Mutating a minibinder against endoribonuclease YbeY

The target, YbeY from Methylibium petroleiphilum: MKRPARPVLKLSLQFADASHRAQLPRHKVLRWIRAALDVPAEITVRIVGTDEGRALNRDYRQKDYATNVLTFDYEAEPVVVADLILCAPVVEREARDEGRSLEAHYAHLLVHGTLHAQGHDHEIEAEAQAMEARETEVLRALGYADPYA

The starting binder, 66 residues long: MKSYTKKELVKEFFKYIRRNFFSEDDSDENEKRVNFAQSEFVKLLEKEEKEEELAKELEKLFKKLQ

Predicted structure:
């Protein structure tokens, strides 16, 4: 009858910094996040500029600089509930420095944040390697190059 | 007395935003509301060094946002 449905994803996509809106159409963001999901999710993706990104990272992570992605994980089961805050100027700089398209870099970071929200961890070397392997698997299925090669 | 760290207050702000402004609709109106709230919150973070004052101002911001 029907193919197994992918997990239900509810996405709020917000631009405080709209400079990359063309690279982040809702249908692509949905596709990237869904590819990384094993459970239903409610995820906010918020794209911010340097000022907001730095302020949030300073007071949430105690690091006075903007980071590429800042995650707020509220619930991992039975539904993932998370906010993923991405700093557009940082993402752009990293993509340029690493020779990757802006789109591919956003896909990687959103896959990464989605796996993190589901309880994957990268603070221990063995877990980091497992998480990187999962990220690569998801990105290859989406048609992107291995981000760790 | 009970006090919150800045880290906890940032998370409480985002919980509030999620509870009150989460929307799958990409309408300009909802985005503007969220962006206004975030802009006001960032101003508070830059202005208020002490958690007690930040918490008081955050409570006022929540009332303003309804």
């Amino acid at each position: 009858m029907k193919r197994p449905a992918r997990p239900v994803l509810k996405l709020s996509l917000q631009f405080a910094d709209a400079s990359h809106r063309a690279q982040l159409p809702r249908h692509k963001v949905l596709r990237w996040i869904r590819a990384a999901l094993d459970v239903p999710a409610e995820i906010t993706v918020r794209i911010v500029g340097t000022d907001e990104g730095r302020a949030l990272n300073r007071d949430y992570r105690q690091k006075d600089y903007a980071t590429n992605v800042l995650t707020f994980d509220y619930e991992a089961e039975p539904v993932v509930v998370a906010d993923l805050i991405l700093c557009a100027p940082v993402v752009e700089r990293e993509a340029r420095d690493e020779g990757r398209s802006l789109e591919a870099h956003y896909a990687h970071l959103l896959v990464h944040g989605t796996l993190h929200a589901q309880g994957h961890d990268h603070e221990i070397e063995a877990e980091a390697q497992a998480m990187e392997a999962r990220e690569t698997e998801v990105l290859r299925a989406l048609g992107y190059a291995d981000p760790y090669a | 007395m009970k006090s919150y760290t800045k880290k906890e207050l940032v998370k409480e702000f985002f919980k509030y935003i999620r509870r009150n402004f989460f929307s799958e609709d990409d309408s300009d109106e909802n985005e503007k509301r969220v962006n206004f709230a975030q802009s006001e919150f960032v101003k508070l973070l830059e202005k208020e060094e002490k958690e007690e004052e930040l918490a008081k101002e955050l409570e006022k911001l929540f009332k303003k946002l309804q």

The site spans the target's strands around Lys10 to Phe15, Glu42 to Arg46, Phe72 to Tyr74 and Val81 to Ile85, plus a helical stretch from Glu52 to Tyr60 and the helical residues Arg21 and Arg26. The binder meets it with two helices and the loop between them. All structures and outcomes here are computed, not measured, so real binding may differ. Each candidate is made from the best design so far, the incumbent, and compared with it.

Candidate 1 combines F41Y and E46T in the binder's second helix, and predicted affinity drops sharply. Tyr41 only grazes the target's Leu56, as Phe41 does, while Thr46 gives up the salt bridge that Glu46 makes with the target's Arg58. Threonine is short and uncharged, so the lost bridge may contribute, but the added hydroxyl at 41 could also be costly. The starting design remains the incumbent.

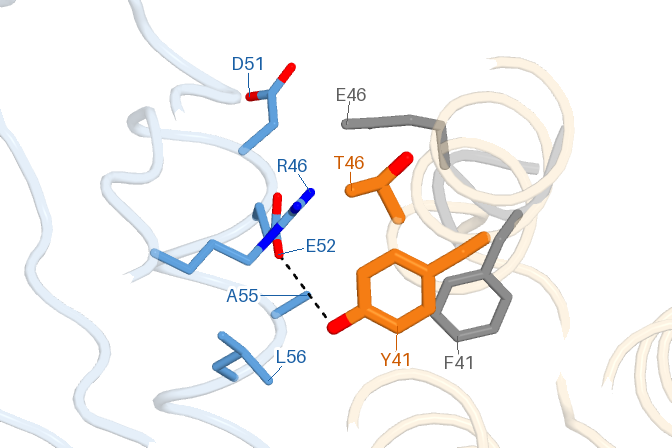
F41Y and E46T near the target's Glu52, Ala55 and Leu56, with the old binder laid onto the new pose, old side chains gray, new ones orange and target residues blue. The close-ups each come from a single predicted structure, whose polar contacts are dashed; some don't hold up in repeat predictions, and the text doesn't count them.

Candidate 2 carries K6R and E48Y, and the modelled complex shows improved binding. In the first helix, Lys6 merely rests against the target's Asp59, whereas Arg6 forms a salt bridge with it, a pairing that suits arginine's broad guanidinium group. Loop position 48 has no steady target contact with either side chain. The bridge is the visible explanation, though neither mutation is tested alone. Both carry forward in the new incumbent.

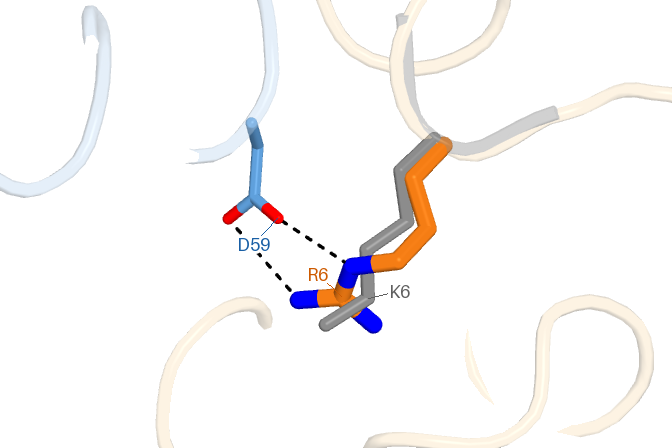
K6R beside the target's Asp59.

Candidate 3, with V42T and E46S in the second helix, shows reduced predicted binding. Val42 packs against the target's Glu52 and Ala55, but Thr42, which trades a methyl for a hydroxyl, only brushes Ala55. Glu46 lies just within reach of Ala55 and Arg58 in this incumbent, and the shorter Ser46 loses touch. Thinner packing along the target helix probably explains the decline, and both mutations are dropped.

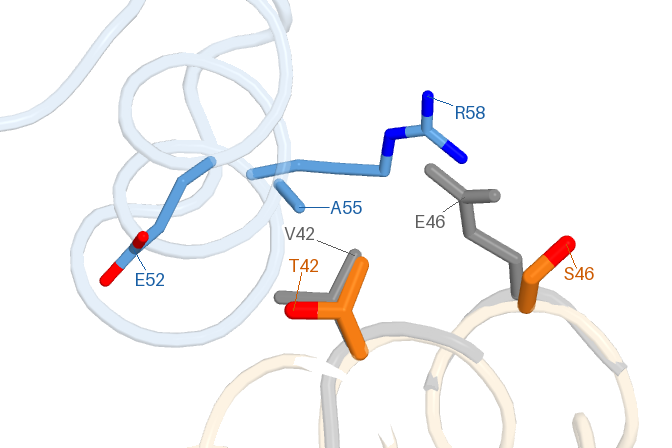
V42T and E46S opposite the target's Glu52, Ala55 and Arg58.

Candidate 4 is E46N alone, which makes the predicted interaction stronger than the incumbent's. Asn46 replaces glutamate's glancing contacts with a hydrogen bond to the target's Arg58. A well-placed neutral amide seems to serve better here than a charge that barely reaches its partner. The gain comes even though the binder's Arg6 now sits near the like charge of Arg58. E46N joins the incumbent.

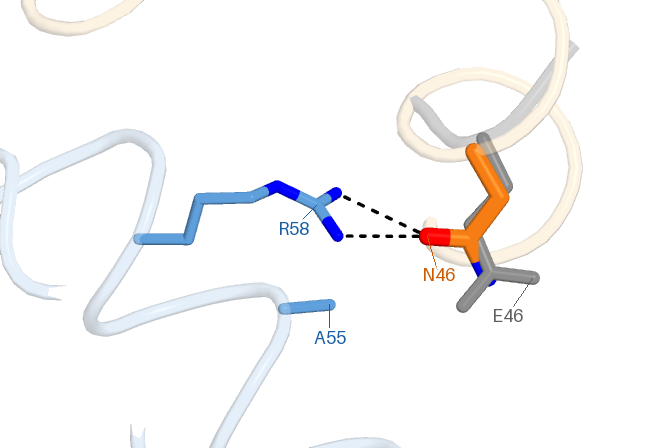
E46N with the target's Ala55 and Arg58.

Candidate 5 makes D26E in the connecting loop, and predicted affinity stays about the same. The binder's Asp26 forms a salt bridge with the target's Arg26 and a hydrogen bond to the backbone of Leu13. The longer Glu26 keeps the bridge and packs against that arginine, but loses the hydrogen bond. It looks like an even trade, so Asp26 stays.

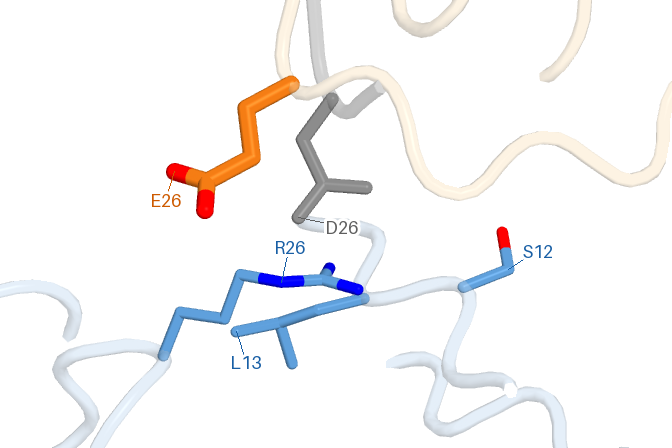
D26E near the target's Ser12, Leu13 and Arg26.

Candidate 6 pairs R18E with S23R, and predicted binding is severely impaired. In the incumbent, Arg18 of the first helix forms salt bridges with the target's Glu42 and Asp83, hydrogen bonds to Thr44 and the backbones of Glu42 and Ala82, and packs on Tyr74 and Val81. Loop residue Ser23 makes a backbone hydrogen bond with the target's Ser12. The mutant cannot be placed reliably, so its contacts are unknown. Putting glutamate between acidic residues is the likely problem, although Arg23 may add to it. Neither is kept.

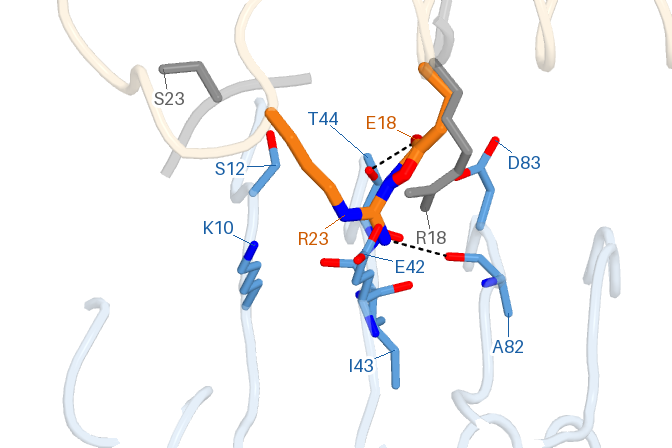
R18E and S23R with the target's Ser12, Glu42, Thr44 and Asp83.

Candidate 7, the Q38R variant, is predicted to bind less well. Gln38, in the second helix, packs on the target's Arg46. Arg38 keeps that packing and gains a salt bridge with Asp83, but brings its positive charge close to Arg46. Elsewhere, the binder's Phe14 gains contact with Asp83 and its Lys11 leaves Tyr60. Repulsion plausibly outweighs the new bridge, and the incumbent stands.

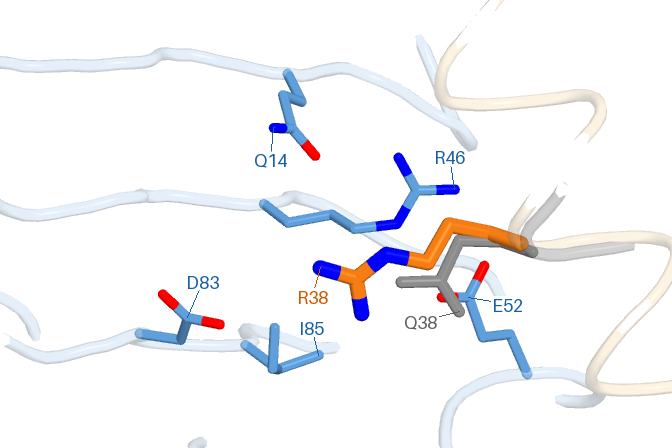
Q38R with the target's Arg46, Glu52 and Asp83.

Candidate 8 brings K7L and F22L, which make the predicted interaction much weaker. In the loop, Phe22 lies across the target's Lys10, Leu11, Ser12 and Glu42, while Leu22 holds no steady contact. Leu7 keeps Lys7's packing on the target's Tyr60 and adds Phe72, but the backbone hydrogen bond to Asp59 goes. Nearby, the binder's Val10 loses Asp59 and Tyr60, and its Lys11 shifts from Tyr60 to Phe72. Both regions are disturbed, so either mutation could be responsible, and both are discarded.

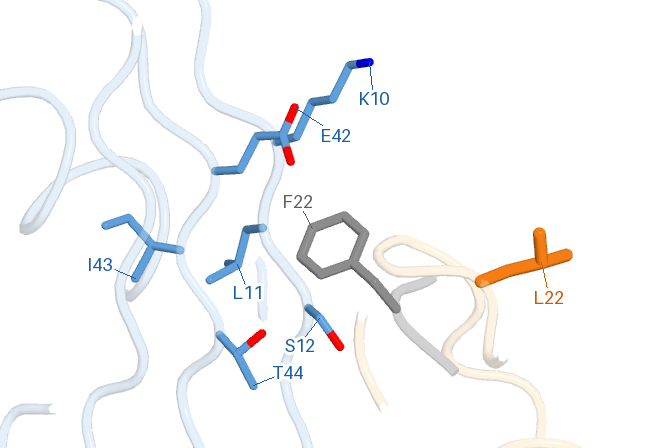
F22L by the target's Lys10, Leu11, Ser12 and Glu42.

Candidate 9 has R6H and F14M in the first helix, and predicted affinity barely moves. His6 still touches the target's Asp59, losing the salt bridge but also the unfavorable closeness to Arg58. Met14 keeps Phe14's hydrophobic packing on the target's Phe72 and Ile85, though not on Leu56, and the binder's Leu45 gains a backbone hydrogen bond with Arg58. These gains and losses may cancel. The incumbent is unchanged.

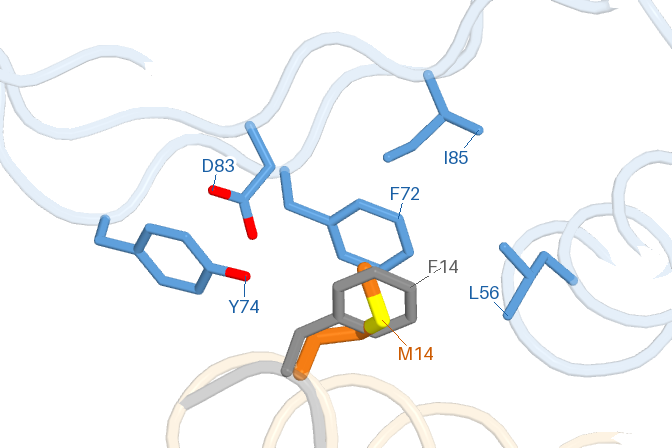
F14M among the target's Leu56, Phe72 and Ile85.

Candidate 10 combines F14V and E31M, and the modelled complex binds far more weakly. Val14 touches the target's Tyr74 in place of Leu56, Phe72 and Ile85, and is probably too short to fill a patch that phenylalanine and methionine both reach. In the second helix, Glu31 has a salt bridge with the target's Arg21 and both packs on Phe15 and hydrogen bonds to its backbone; Met31 just packs on Gln14. The binder's Leu45 also loses Asp59. The cost cannot be split between the mutations, and neither survives.

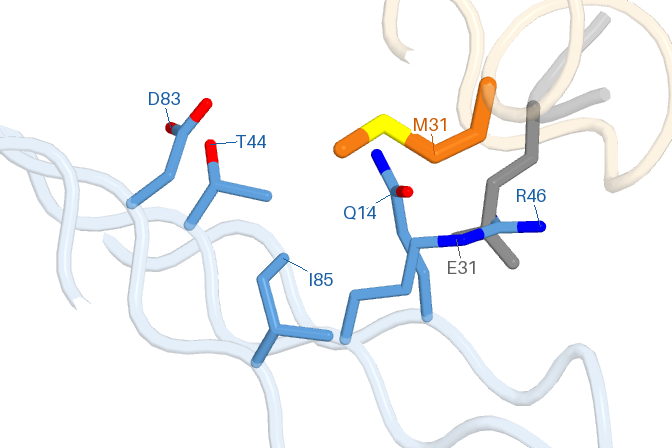
E31M near the target's Gln14, Thr44 and Arg46, with the old binder laid onto the new pose.

Candidate 11, S23G, shows greatly reduced predicted binding. The backbone hydrogen bond to the target's Ser12 disappears, leaving Gly23 only skimming Leu11 and Ser12. The binder's Arg18 loses its bridge to Glu42, its Glu24 leaves Lys10 and its Lys11 leaves Tyr60, although Gln38 gains a hydrogen bond to Glu52. Glycine has the same backbone bonding groups as serine, so the likely cause is extra flexibility that unsettles the loop. Ser23 stays.

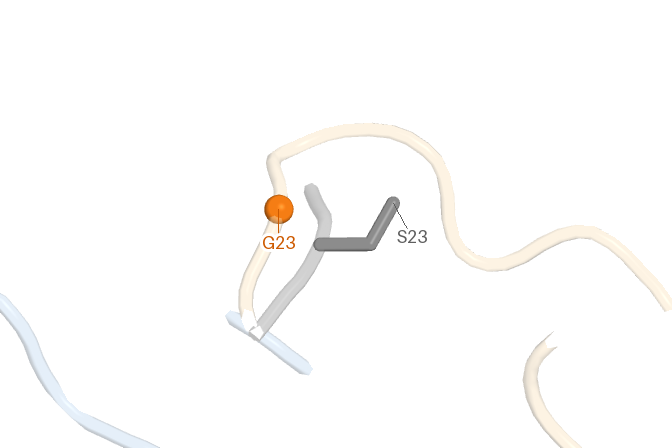
S23G, with no target residue close enough to be drawn.

Candidate 12 makes R33K and Q38F in the second helix, and the predicted interaction is stronger than the incumbent's. Position 33 has no steady target contact before or after. Phe38 retains glutamine's packing on the target's Arg46 and extends it to Glu52, while the binder's Phe14 picks up Asp83. An aromatic ring can lie against arginine without the repulsion expected for Arg38, which suggests Q38F is the useful change, though it is not isolated. Both enter the incumbent.

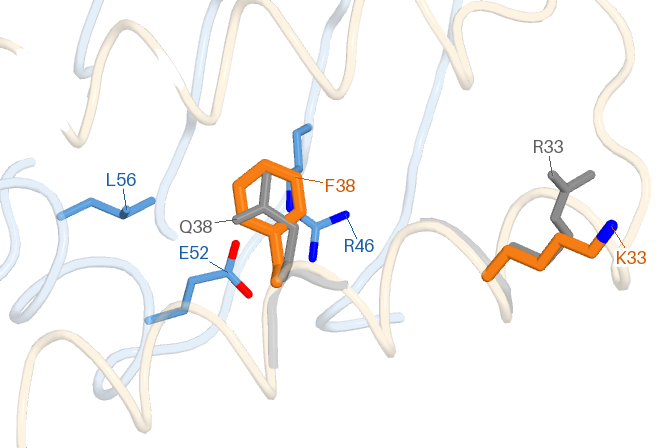
Q38F and R33K, with the target's Arg46, Glu52 and Leu56.

Candidate 13 carries Y16F and S23D, and predicted affinity is essentially level. Position 16, in the first helix, makes no lasting target contact with either ring. Asp23 preserves the backbone hydrogen bond to the target's Ser12, and the binder's Phe22 gains Ile43. Set beside S23G, this suggests that loop shape matters more than the serine hydroxyl. The mutations are not adopted.

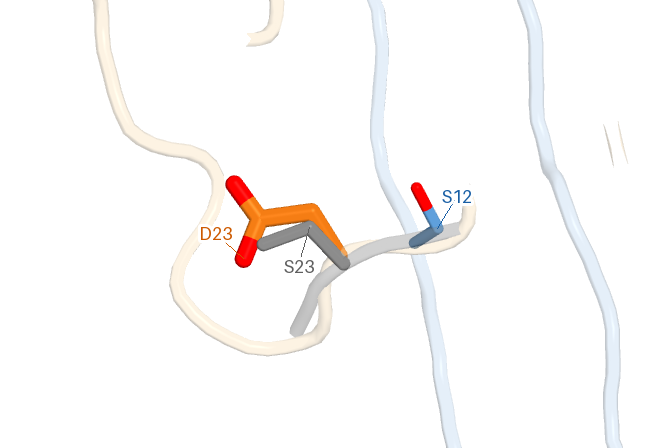
S23D next to the target's Ser12.

Candidate 14 is E31L, and modelled binding is about unchanged. Leu31 packs on the target's Gln14 and abandons Glu31's contacts with Phe15 and Arg21. The loop appears to compensate: the binder's Asp28 forms a salt bridge with Arg21, and its Asp26 swaps the bridge to Arg26 for a backbone hydrogen bond with Arg21. Glu31 is retained but seems replaceable, which points toward F14V as the main trouble in candidate 10.

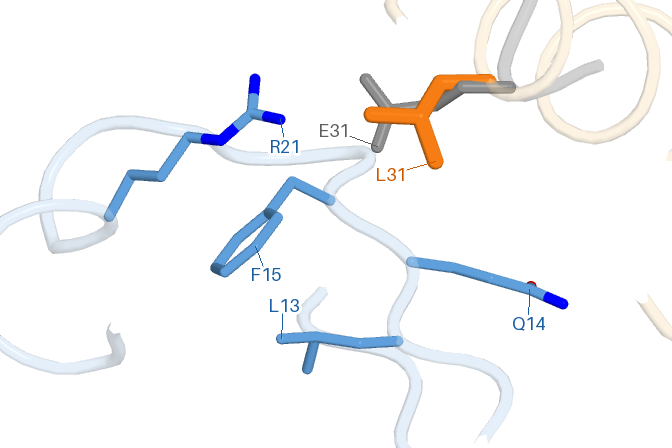
E31L near the target's Gln14, Phe15 and Arg21.

Candidate 15, with F14Y and F22I, shows much poorer predicted binding. Tyr14 keeps Phe14's contacts with the target's Leu56, Phe72, Asp83 and Ile85. Ile22, however, only grazes Ser12, Gln14 and Thr44, giving up the ring's broad packing. The binder's Glu24 also loses its backbone hydrogen bond with the target's Arg26, and its Phe41 leaves Leu56. As with Leu22, an aliphatic residue seems a poor substitute, although burying the tyrosine hydroxyl could hurt too. The incumbent holds.

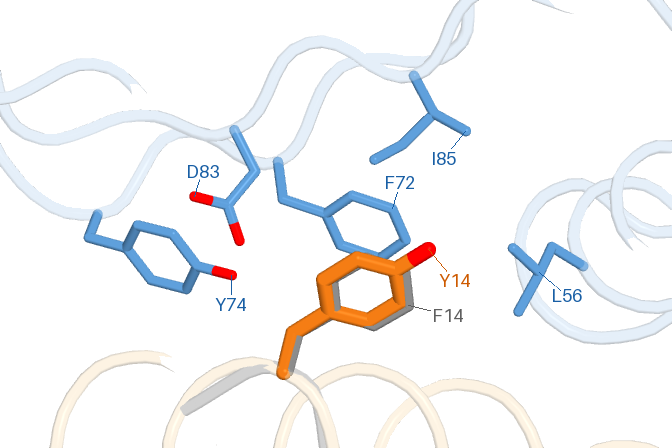
F14Y among the target's Leu56, Phe72, Asp83 and Ile85.

Candidate 16 pairs K7M with N46W, and the predicted interaction weakens. Trp46 packs on the target's Arg54, Ala55 and Arg58 and hydrogen bonds to Asp51, but lacks Asn46's hydrogen bond to Arg58. Met7 still touches the target's Tyr60 but, like Leu7, loses the backbone bond to Asp59. The binder's Lys11 also loses Tyr60 and its hydrogen bond to the Asp73 backbone, and its Phe41 leaves Leu56. The larger footprint at 46 apparently fails to offset these losses, so both mutations are set aside.

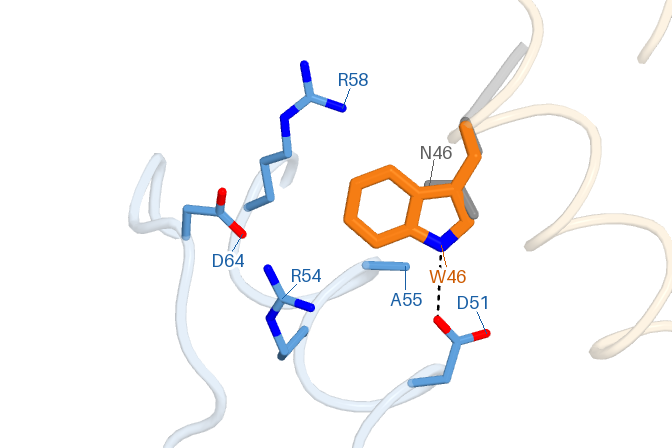
N46W with the target's Asp51, Arg54, Ala55 and Arg58.

Candidate 17 makes E24Q in the loop, and predicted affinity stays roughly where it is. Gln24 keeps Glu24's packing on the target's Lys10 and its backbone hydrogen bond with Arg26. It exchanges the Arg26 salt bridge for a hydrogen bond to the Leu11 backbone, so the charge seems dispensable. Glu24 remains.

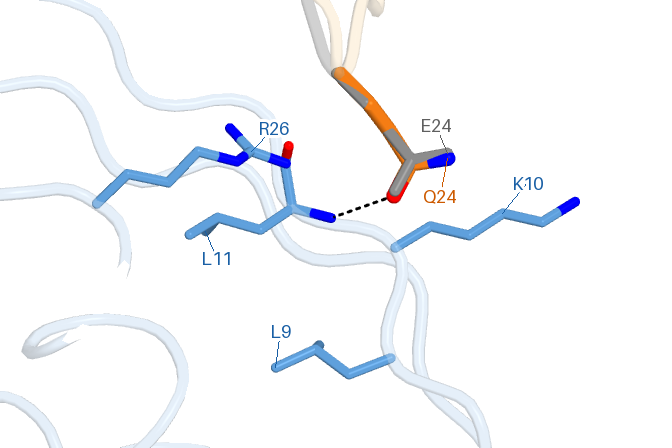
E24Q with the target's Lys10, Leu11 and Arg26.

The best design overall is candidate 12, which carries K6R, R33K, Q38F, E46N and E48Y. It is predicted to bind far better than the starting design, with a confidently modelled interface.

Its sequence: MKSYTRKELVKEFFKYIRRNFFSEDDSDENEKKVNFAFSEFVKLLNKYEKEEELAKELEKLFKKLQ

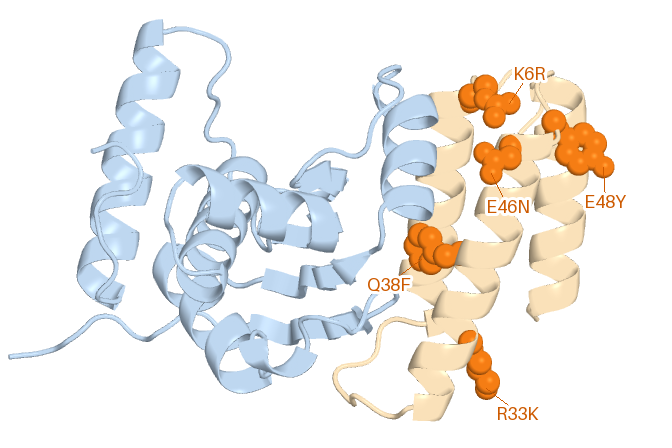
The whole final complex, with the target pale blue, the binder pale orange and side chains that differ from the start shown as orange spheres.

For this target, the predictions favor a first helix with Arg18 reaching the acidic pair Glu42 and Asp83, and a large hydrophobic residue at binder position 14, phenylalanine or possibly methionine, against the target's Phe72 and Ile85. Arg6 and Lys7 suit the target's Asp59 and Tyr60. In the loop, they favor Phe22 across the target's strands and a residue at 23, serine or aspartate, that holds the backbone bond to Ser12. In the second helix, they favor Phe38 on the target's Arg46, Val42 against Ala55, and Asn46 bonded to Arg58. Binder positions 24, 26 and 31 tolerate the substitutions tried singly.

The clearest things to avoid, on these predictions, are glycine at binder position 23 and arginine at 38. An acid at 18, valine at 14, leucine or isoleucine at 22, and leucine or methionine at 7 also look unfavorable, as do Tyr41, Thr42 and threonine, serine or tryptophan at 46, though each appears only alongside another mutation.